Side-chain replacements in a minibinder against a universal stress protein

The target was a universal stress protein from Burkholderiaceae, or possibly one domain of it. Its site comprised a strand near the N-terminus, a neighbouring helix, and further strands and loops extending to the C-terminal tail.

Target sequence: MSYKTLLVHLDDSERCQARVELALNLAGRWNAHLIGLYVVCQDLLEPLFRPGEPLELTAYERLCDARRKQAEARLLAAAERAGRRVEWRAPARP

Starting binder, 70 residues: SEFKKLLEDYNIFIIDGMTYEEFKNMFGAGSPKYSKKAKKLYNLLSQISKTEDDDELYIIFQKIKKVLKN

Structure prediction before any mutation:
Amino acid sequence: MSYKTLLVHLDDSERCQARVELALNLAGRWNAHLIGLYVVCQDLLEPLFRPGEPLELTAYERLCDARRKQAEARLLAAAERAGRRVEWRAPARP
Amino acid sequence: SEFKKLLEDYNIFIIDGMTYEEFKNMFGAGSPKYSKKAKKLYNLLSQISKTEDDDELYIIFQKIKKVLKN
């Protein structure tokens, strides 16, 4: 059996780009499929849960959507530079 | 070993294309802690390849992280 699949965790951290580059390198070496699973970093969302301030769910959802789009663009750009296709996965809610 | 580091430090997971014996040799060699966890990790990683729902995939991912945390 020569088929392998790798999954890399994606977040909004600076270290994430290094993880993505390593994952793409391993996928190339093993001729493996790569899945990127994105999860919004809770630390970036923490101000929306401050006591005494109303939470706007639409603003929360828009922030999560913006983070997902940015992370997807970074993943796809890295994959293009590596000459590989990747699979994007992201949960609907954090 | 390199594969242990991939799981713990880099959050890169090998989820199919490997028999349990191959997995055990890669993650159990030189690590008695991972030898005890190998079957549980293998079963969780094998579930990822069968999961179509992204919310379910995230739940399995969190279970794997819990196993590795100990």

All structures and binding effects described here were model predictions, not experimental findings.

At the start, binder residues 11 to 15 paired with the target strand through backbone hydrogen bonds to Thr5, Leu7 and His9. The binder's first helix lay against target Leu22 and Leu26, and its fourth helix covered target Leu37, Val39, Arg89 and Pro91. Each trial altered the running best, initially this design.

Trial 1 made I15E in the binder's strand, where Ile15 paired with target Thr5 and touched Leu7. The replacement likely disfavored complex formation strongly, and no reliable binding arrangement emerged. A charged glutamate was probably costly beside the nonpolar leucine.

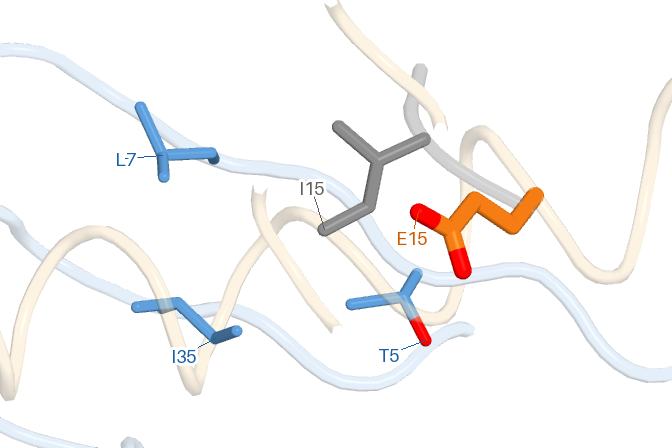
I15E overlaid on the earlier pose, with the old side chain gray, the new one orange, and target Thr5, Leu7 and Ile35 blue. Dashes in these pictures mark polar contacts in a single prediction; the text counts only contacts that most of the models share.

Trial 2 combined F3I, Y10N and Q62M. In the binder's first helix, Phe3 grazed target Trp30, while Tyr10 touched target Leu22 and made a backbone hydrogen bond to Arg19. Gln62, in its fourth helix, had no lasting contact. This binder was predicted to far outperform the running best, and it took over. Ile3 settled against target Trp30, Asn10 kept the tyrosine's contacts and added packing against target Arg19, and binder Asp16 gained a backbone bond to target Thr5. The helix and strand may have seated better, but no single replacement could be credited.

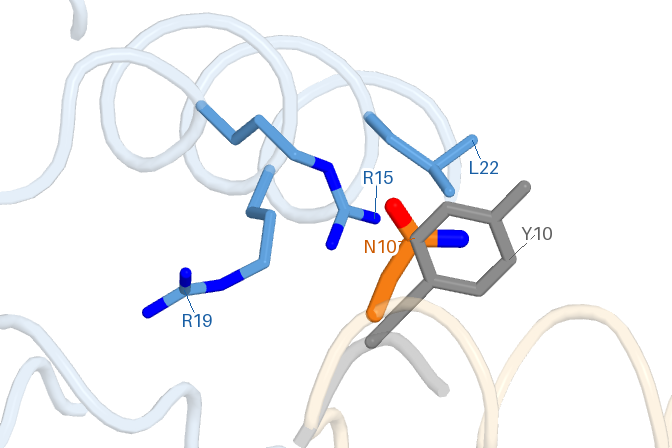
Y10N with target Arg15, Arg19 and Leu22.

Trial 3 made N11L in the loop before the binder's strand, where Asn11 touched target His9 and bonded to its backbone. The variant looked, in the model, like a worse binder than the running best. Leucine kept both interactions, so the contacts did not explain the decline.

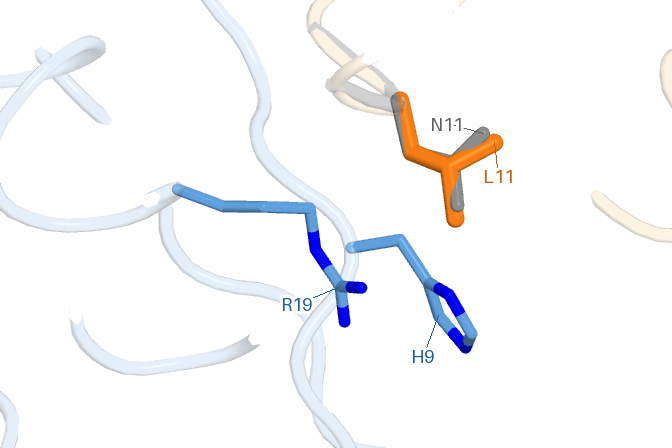
N11L with target His9 and Arg19.

Trial 4 made D55S in the binder's fourth helix, where Asp55 hydrogen-bonded to the backbone of target Ala92. Upon D55S, the complex was predicted to form more readily, and the replacement was kept. Serine only brushed target Pro94, but binder Asp54 and Leu57 gained contact with target Pro91, and binder Ile48 with target Leu7, while Asp54 lost some contacts with target Arg89 and Ala90. A smaller, neutral residue perhaps let the helix resettle against the tail.

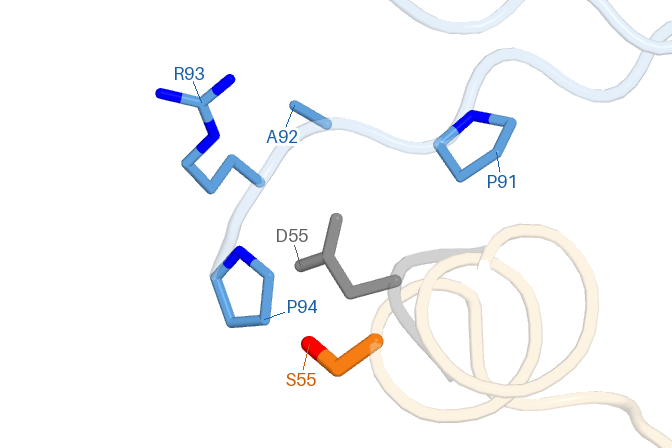
D55S with target Pro91, Ala92, Arg93 and Pro94.

Trial 5 made G17T just after the binder's strand, where Gly17 lightly touched target Ser2, Tyr3 and Lys4. Versus the running best, the variant was predicted to be much the weaker binder. It could not be placed with confidence. The loop may have needed glycine's small size or unusual backbone freedom.

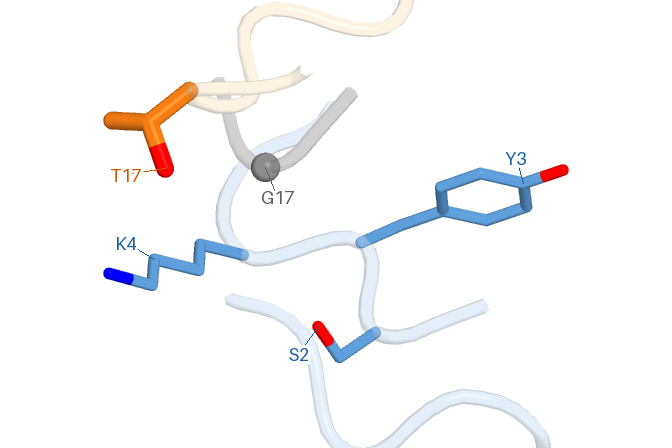
G17T overlaid on the earlier pose, with target Ser2, Tyr3 and Lys4.

Trial 6 combined N11Y, I14P and S46T. Binder Asn11 paired with target His9, Ile14 in the strand touched target Tyr3 and Leu6, and Ser46 in the binder's third helix had no steady partner. Together they likely disfavored complex formation greatly. Tyr11 kept the backbone bond and touched target His9 and Arg19, but Pro14 scarcely reached the target, and binder Phe13 lost its packing against target Leu7. Proline lacks a backbone NH and distorts strands, making it a plausible, though unisolated, cause.

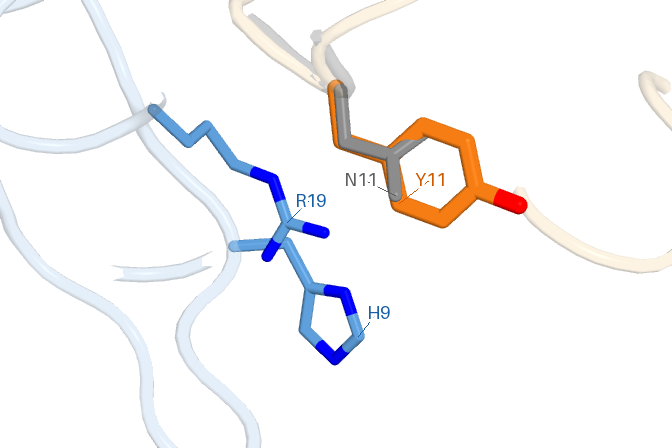
N11Y with target His9 and Arg19.

Trial 7 made I15F, returning to the isoleucine on target Thr5 and Leu7. The binder carrying it was predicted to fall far short of the running best. No dependable complex emerged, possibly because the aromatic ring was too bulky for the paired strands.

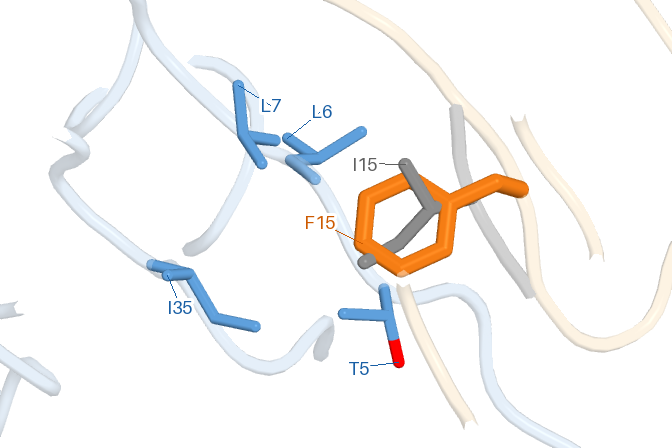
I15F with target Thr5, Leu6, Leu7 and Ile35.

Trial 8 combined N10W, F61L and M62V. Binder Asn10 hydrogen-bonded to target Arg15 and touched Arg19 and Leu22. In the binder's fourth helix, Phe61 covered target His9, Leu37 and Val39, the last of which Met62 now also touched. The modelled variant looked like a far worse binder than the running best, and its placement was uncertain. Crowding by tryptophan or lost packing from the smaller residues could have been responsible.

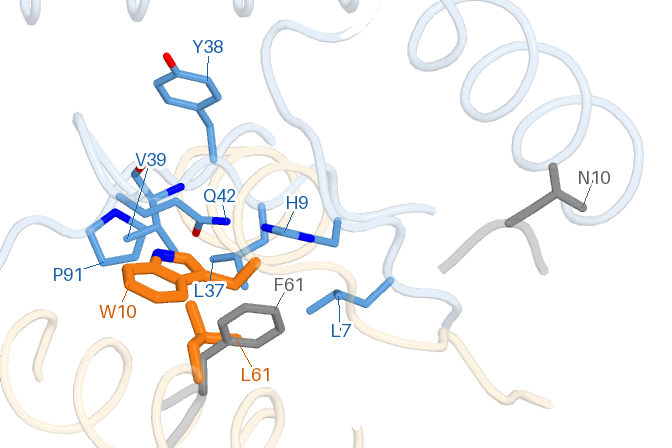
N10W and F61L overlaid on the earlier pose, with target residues including His9, Leu37 and Val39.

Trial 9 made N11L again, now alongside Ser55, with Asn11 making only its backbone bond to target His9. Upon N11L, the complex was predicted to form far less readily. Leucine kept that bond and touched target His9 and Arg19, but binder Ile14 lost target Tyr3, and binder Asp16 lost target Lys4. Asparagine may have better suited the loop shape leading into the strand.

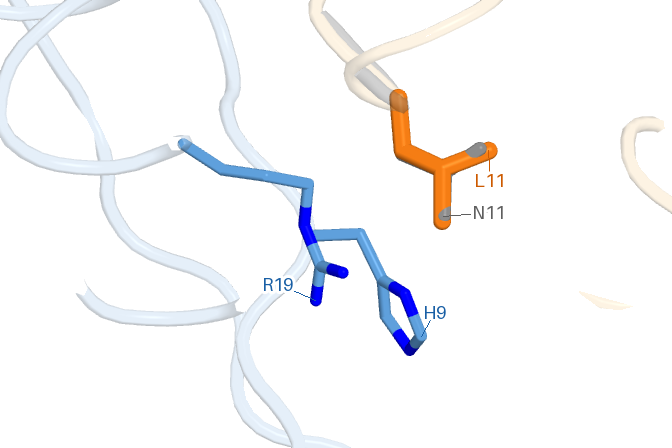
N11L beside target His9 and Arg19.

Trial 10 made M62N, where the methionine rested on target Val39. Versus the running best, this variant was computed to be a far weaker binder. Asparagine found no steady partner, and binder Leu57 and Tyr58 lost contact with target Pro91 and Ala92, respectively. Like the original glutamine, this polar residue probably suited the valine less well than methionine did.

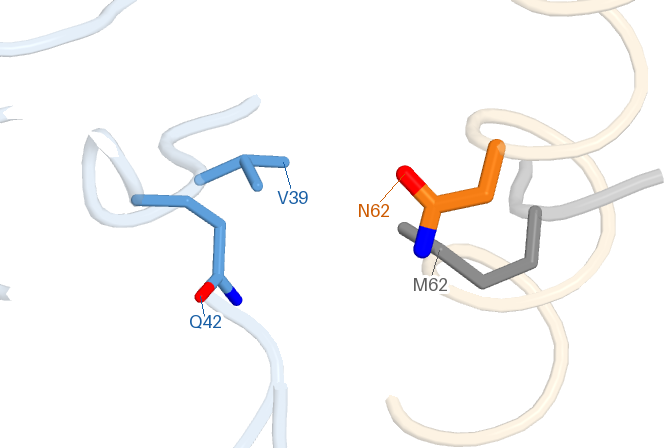
M62N with target Val39 and Gln42.

Trial 11 combined I3V, F13I and Y58T. Binder Ile3 grazed target Trp30, and Phe13 paired with and leaned on target Leu7. Tyr58, in the binder's fourth helix, spanned target Val39 and Pro91 through Pro94, hydrogen-bonding to Arg93. The set likely disfavored complex formation severely, and no trustworthy arrangement resulted. Shrinking all three side chains probably removed too much packing, though their effects could not be separated.

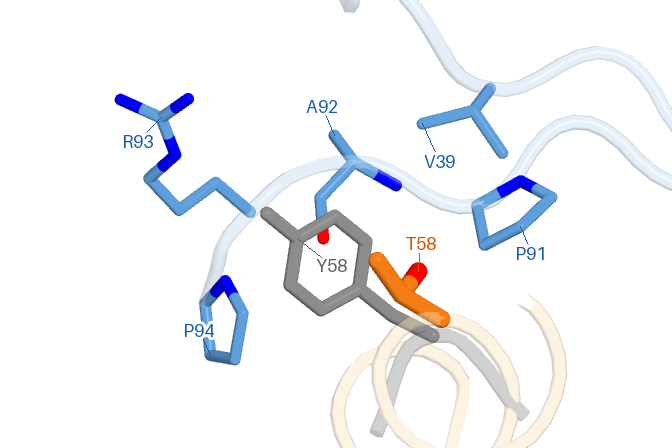
Y58T overlaid on the earlier pose, with target Val39 and Pro91 through Pro94.

Trial 12 made Y58L alone, replacing that same bridge between target Val39 and the tail. This binder was predicted to underperform the running best. Leucine retained target Val39, Pro91 and Pro94 but lost Ala92 and Arg93, and binder Phe61 and Met62 slipped off Val39. Tyrosine's broad ring and hydrogen bonding apparently offered more than nonpolar character alone.

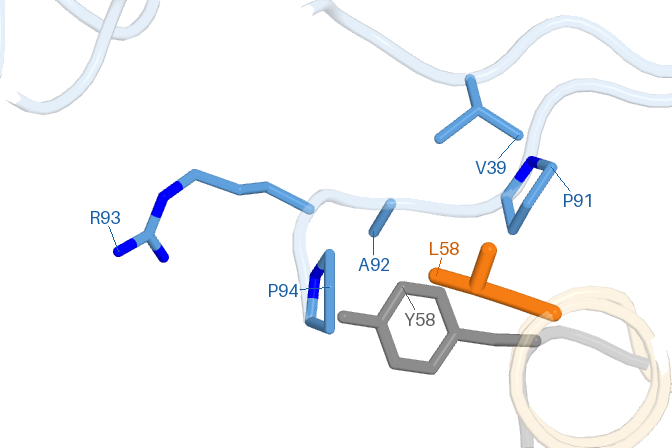
Y58L with target Val39 and Pro91 through Pro94.

Trial 13 made D53A in the loop before the binder's fourth helix, where Asp53 only skimmed target Arg89. Upon D53A, the complex was predicted to form much less readily, with no reliable placement. So slight a contact did not explain this. Aspartate often caps the start of a helix, so it may have supported the binder's own fold.

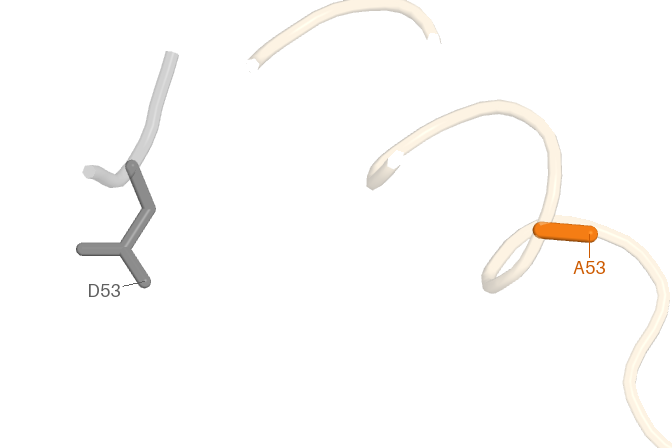
D53A overlaid on the earlier pose, with no target residue near enough to draw.

Trial 14 made F13M in the middle of the binder's strand, where the phenylalanine lay on target Leu7. Versus the running best, the variant was expected to be by far the weaker binder. Its position on the target was unresolved. Flexible methionine probably could not supply the ring's flat, rigid surface.

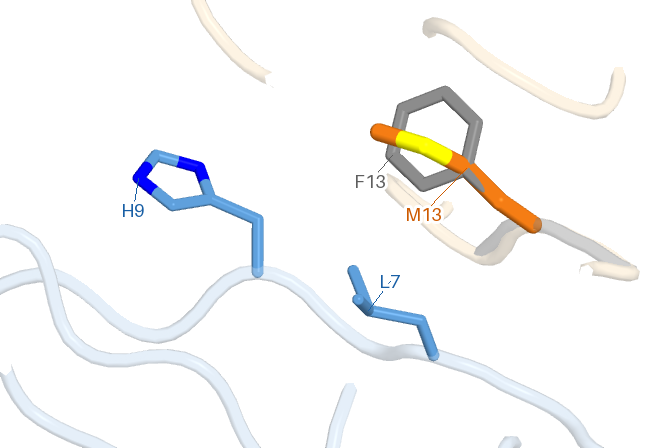
F13M with target Leu7 and His9.

Trial 15 made F61Y, adding a hydroxyl to the ring that covered target His9, Leu37 and Val39. The replacement likely disfavored complex formation heavily. Tyrosine kept those contacts and hydrogen-bonded to His9, but binder Leu57 lost target Pro91, and binder Tyr58 lost its packing against target Ala92 and Arg93. Accommodating the hydroxyl may have shifted the helix, costing more than the new bond returned.

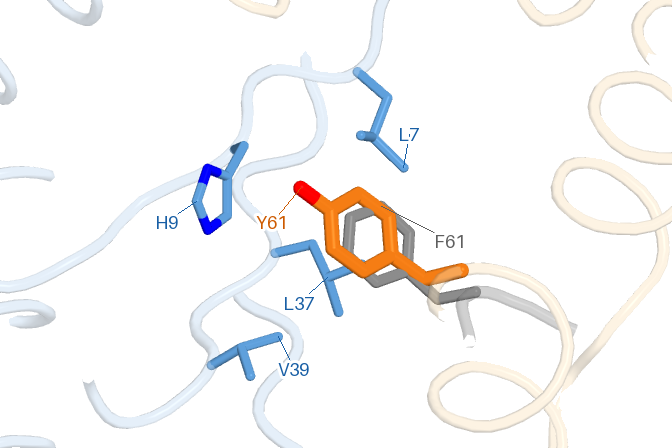
F61Y with target Leu7, His9, Leu37 and Val39.

Trial 16 made I15V, removing one carbon from the side chain on target Thr5 and Leu7. In the model, the variant looked like a better binder than the running best, and it was kept. Valine preserved the pairing and packing with Thr5 but no longer touched Leu7, so the contacts alone did not explain the gain. Taken with glutamate and phenylalanine, it suggested a preference for a compact, nonpolar, beta-branched residue, a type well suited to strands.

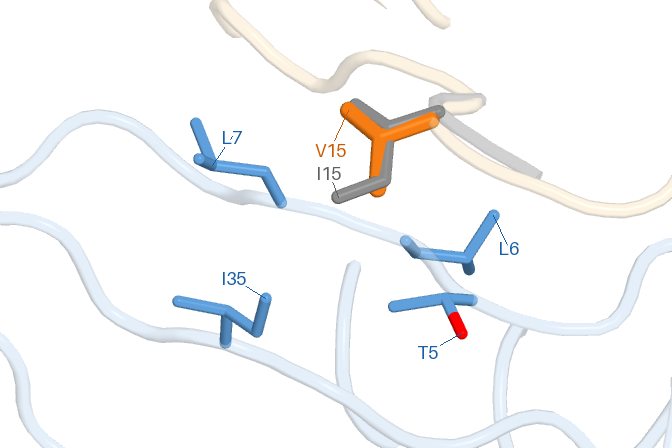
I15V with target Thr5, Leu6, Leu7 and Ile35.

The best design overall carried F3I, Y10N, I15V, D55S and Q62M. It was predicted to bind far better than the start, with a confidently modelled interface.

Final sequence: SEIKKLLEDNNIFIVDGMTYEEFKNMFGAGSPKYSKKAKKLYNLLSQISKTEDDSELYIIFMKIKKVLKN

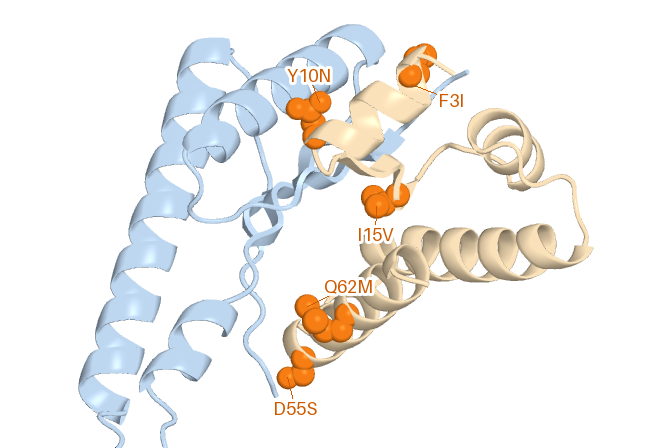
The whole final complex, with the target pale blue, the binder pale orange, and side chains that differ from the start as orange spheres.

The predictions favored a binder whose residues 11 to 16 paired with the target from Lys4 to His9, with asparagine at 11, phenylalanine at 13, valine at 15 and glycine following at 17. Isoleucines at 12 and 14 supplied further packing. In the binder's fourth helix, the predictions favored Tyr58, Phe61 and Met62 around target Val39 and its neighbours, with small, neutral Ser55 near the tail. Binder Asp53 mattered despite little contact, and Asp54 formed a salt bridge with target Arg89. Ile3 and Asn10 in the binder's first helix were supported only as part of a combined change.

The predictions argued against charge or bulk at binder position 15, leucine at 11 or 58, methionine at 13, a hydroxyl on the ring at 61, a short polar residue at 62, and probably proline within the strand. An added local contact was no advantage when the interface loosened elsewhere.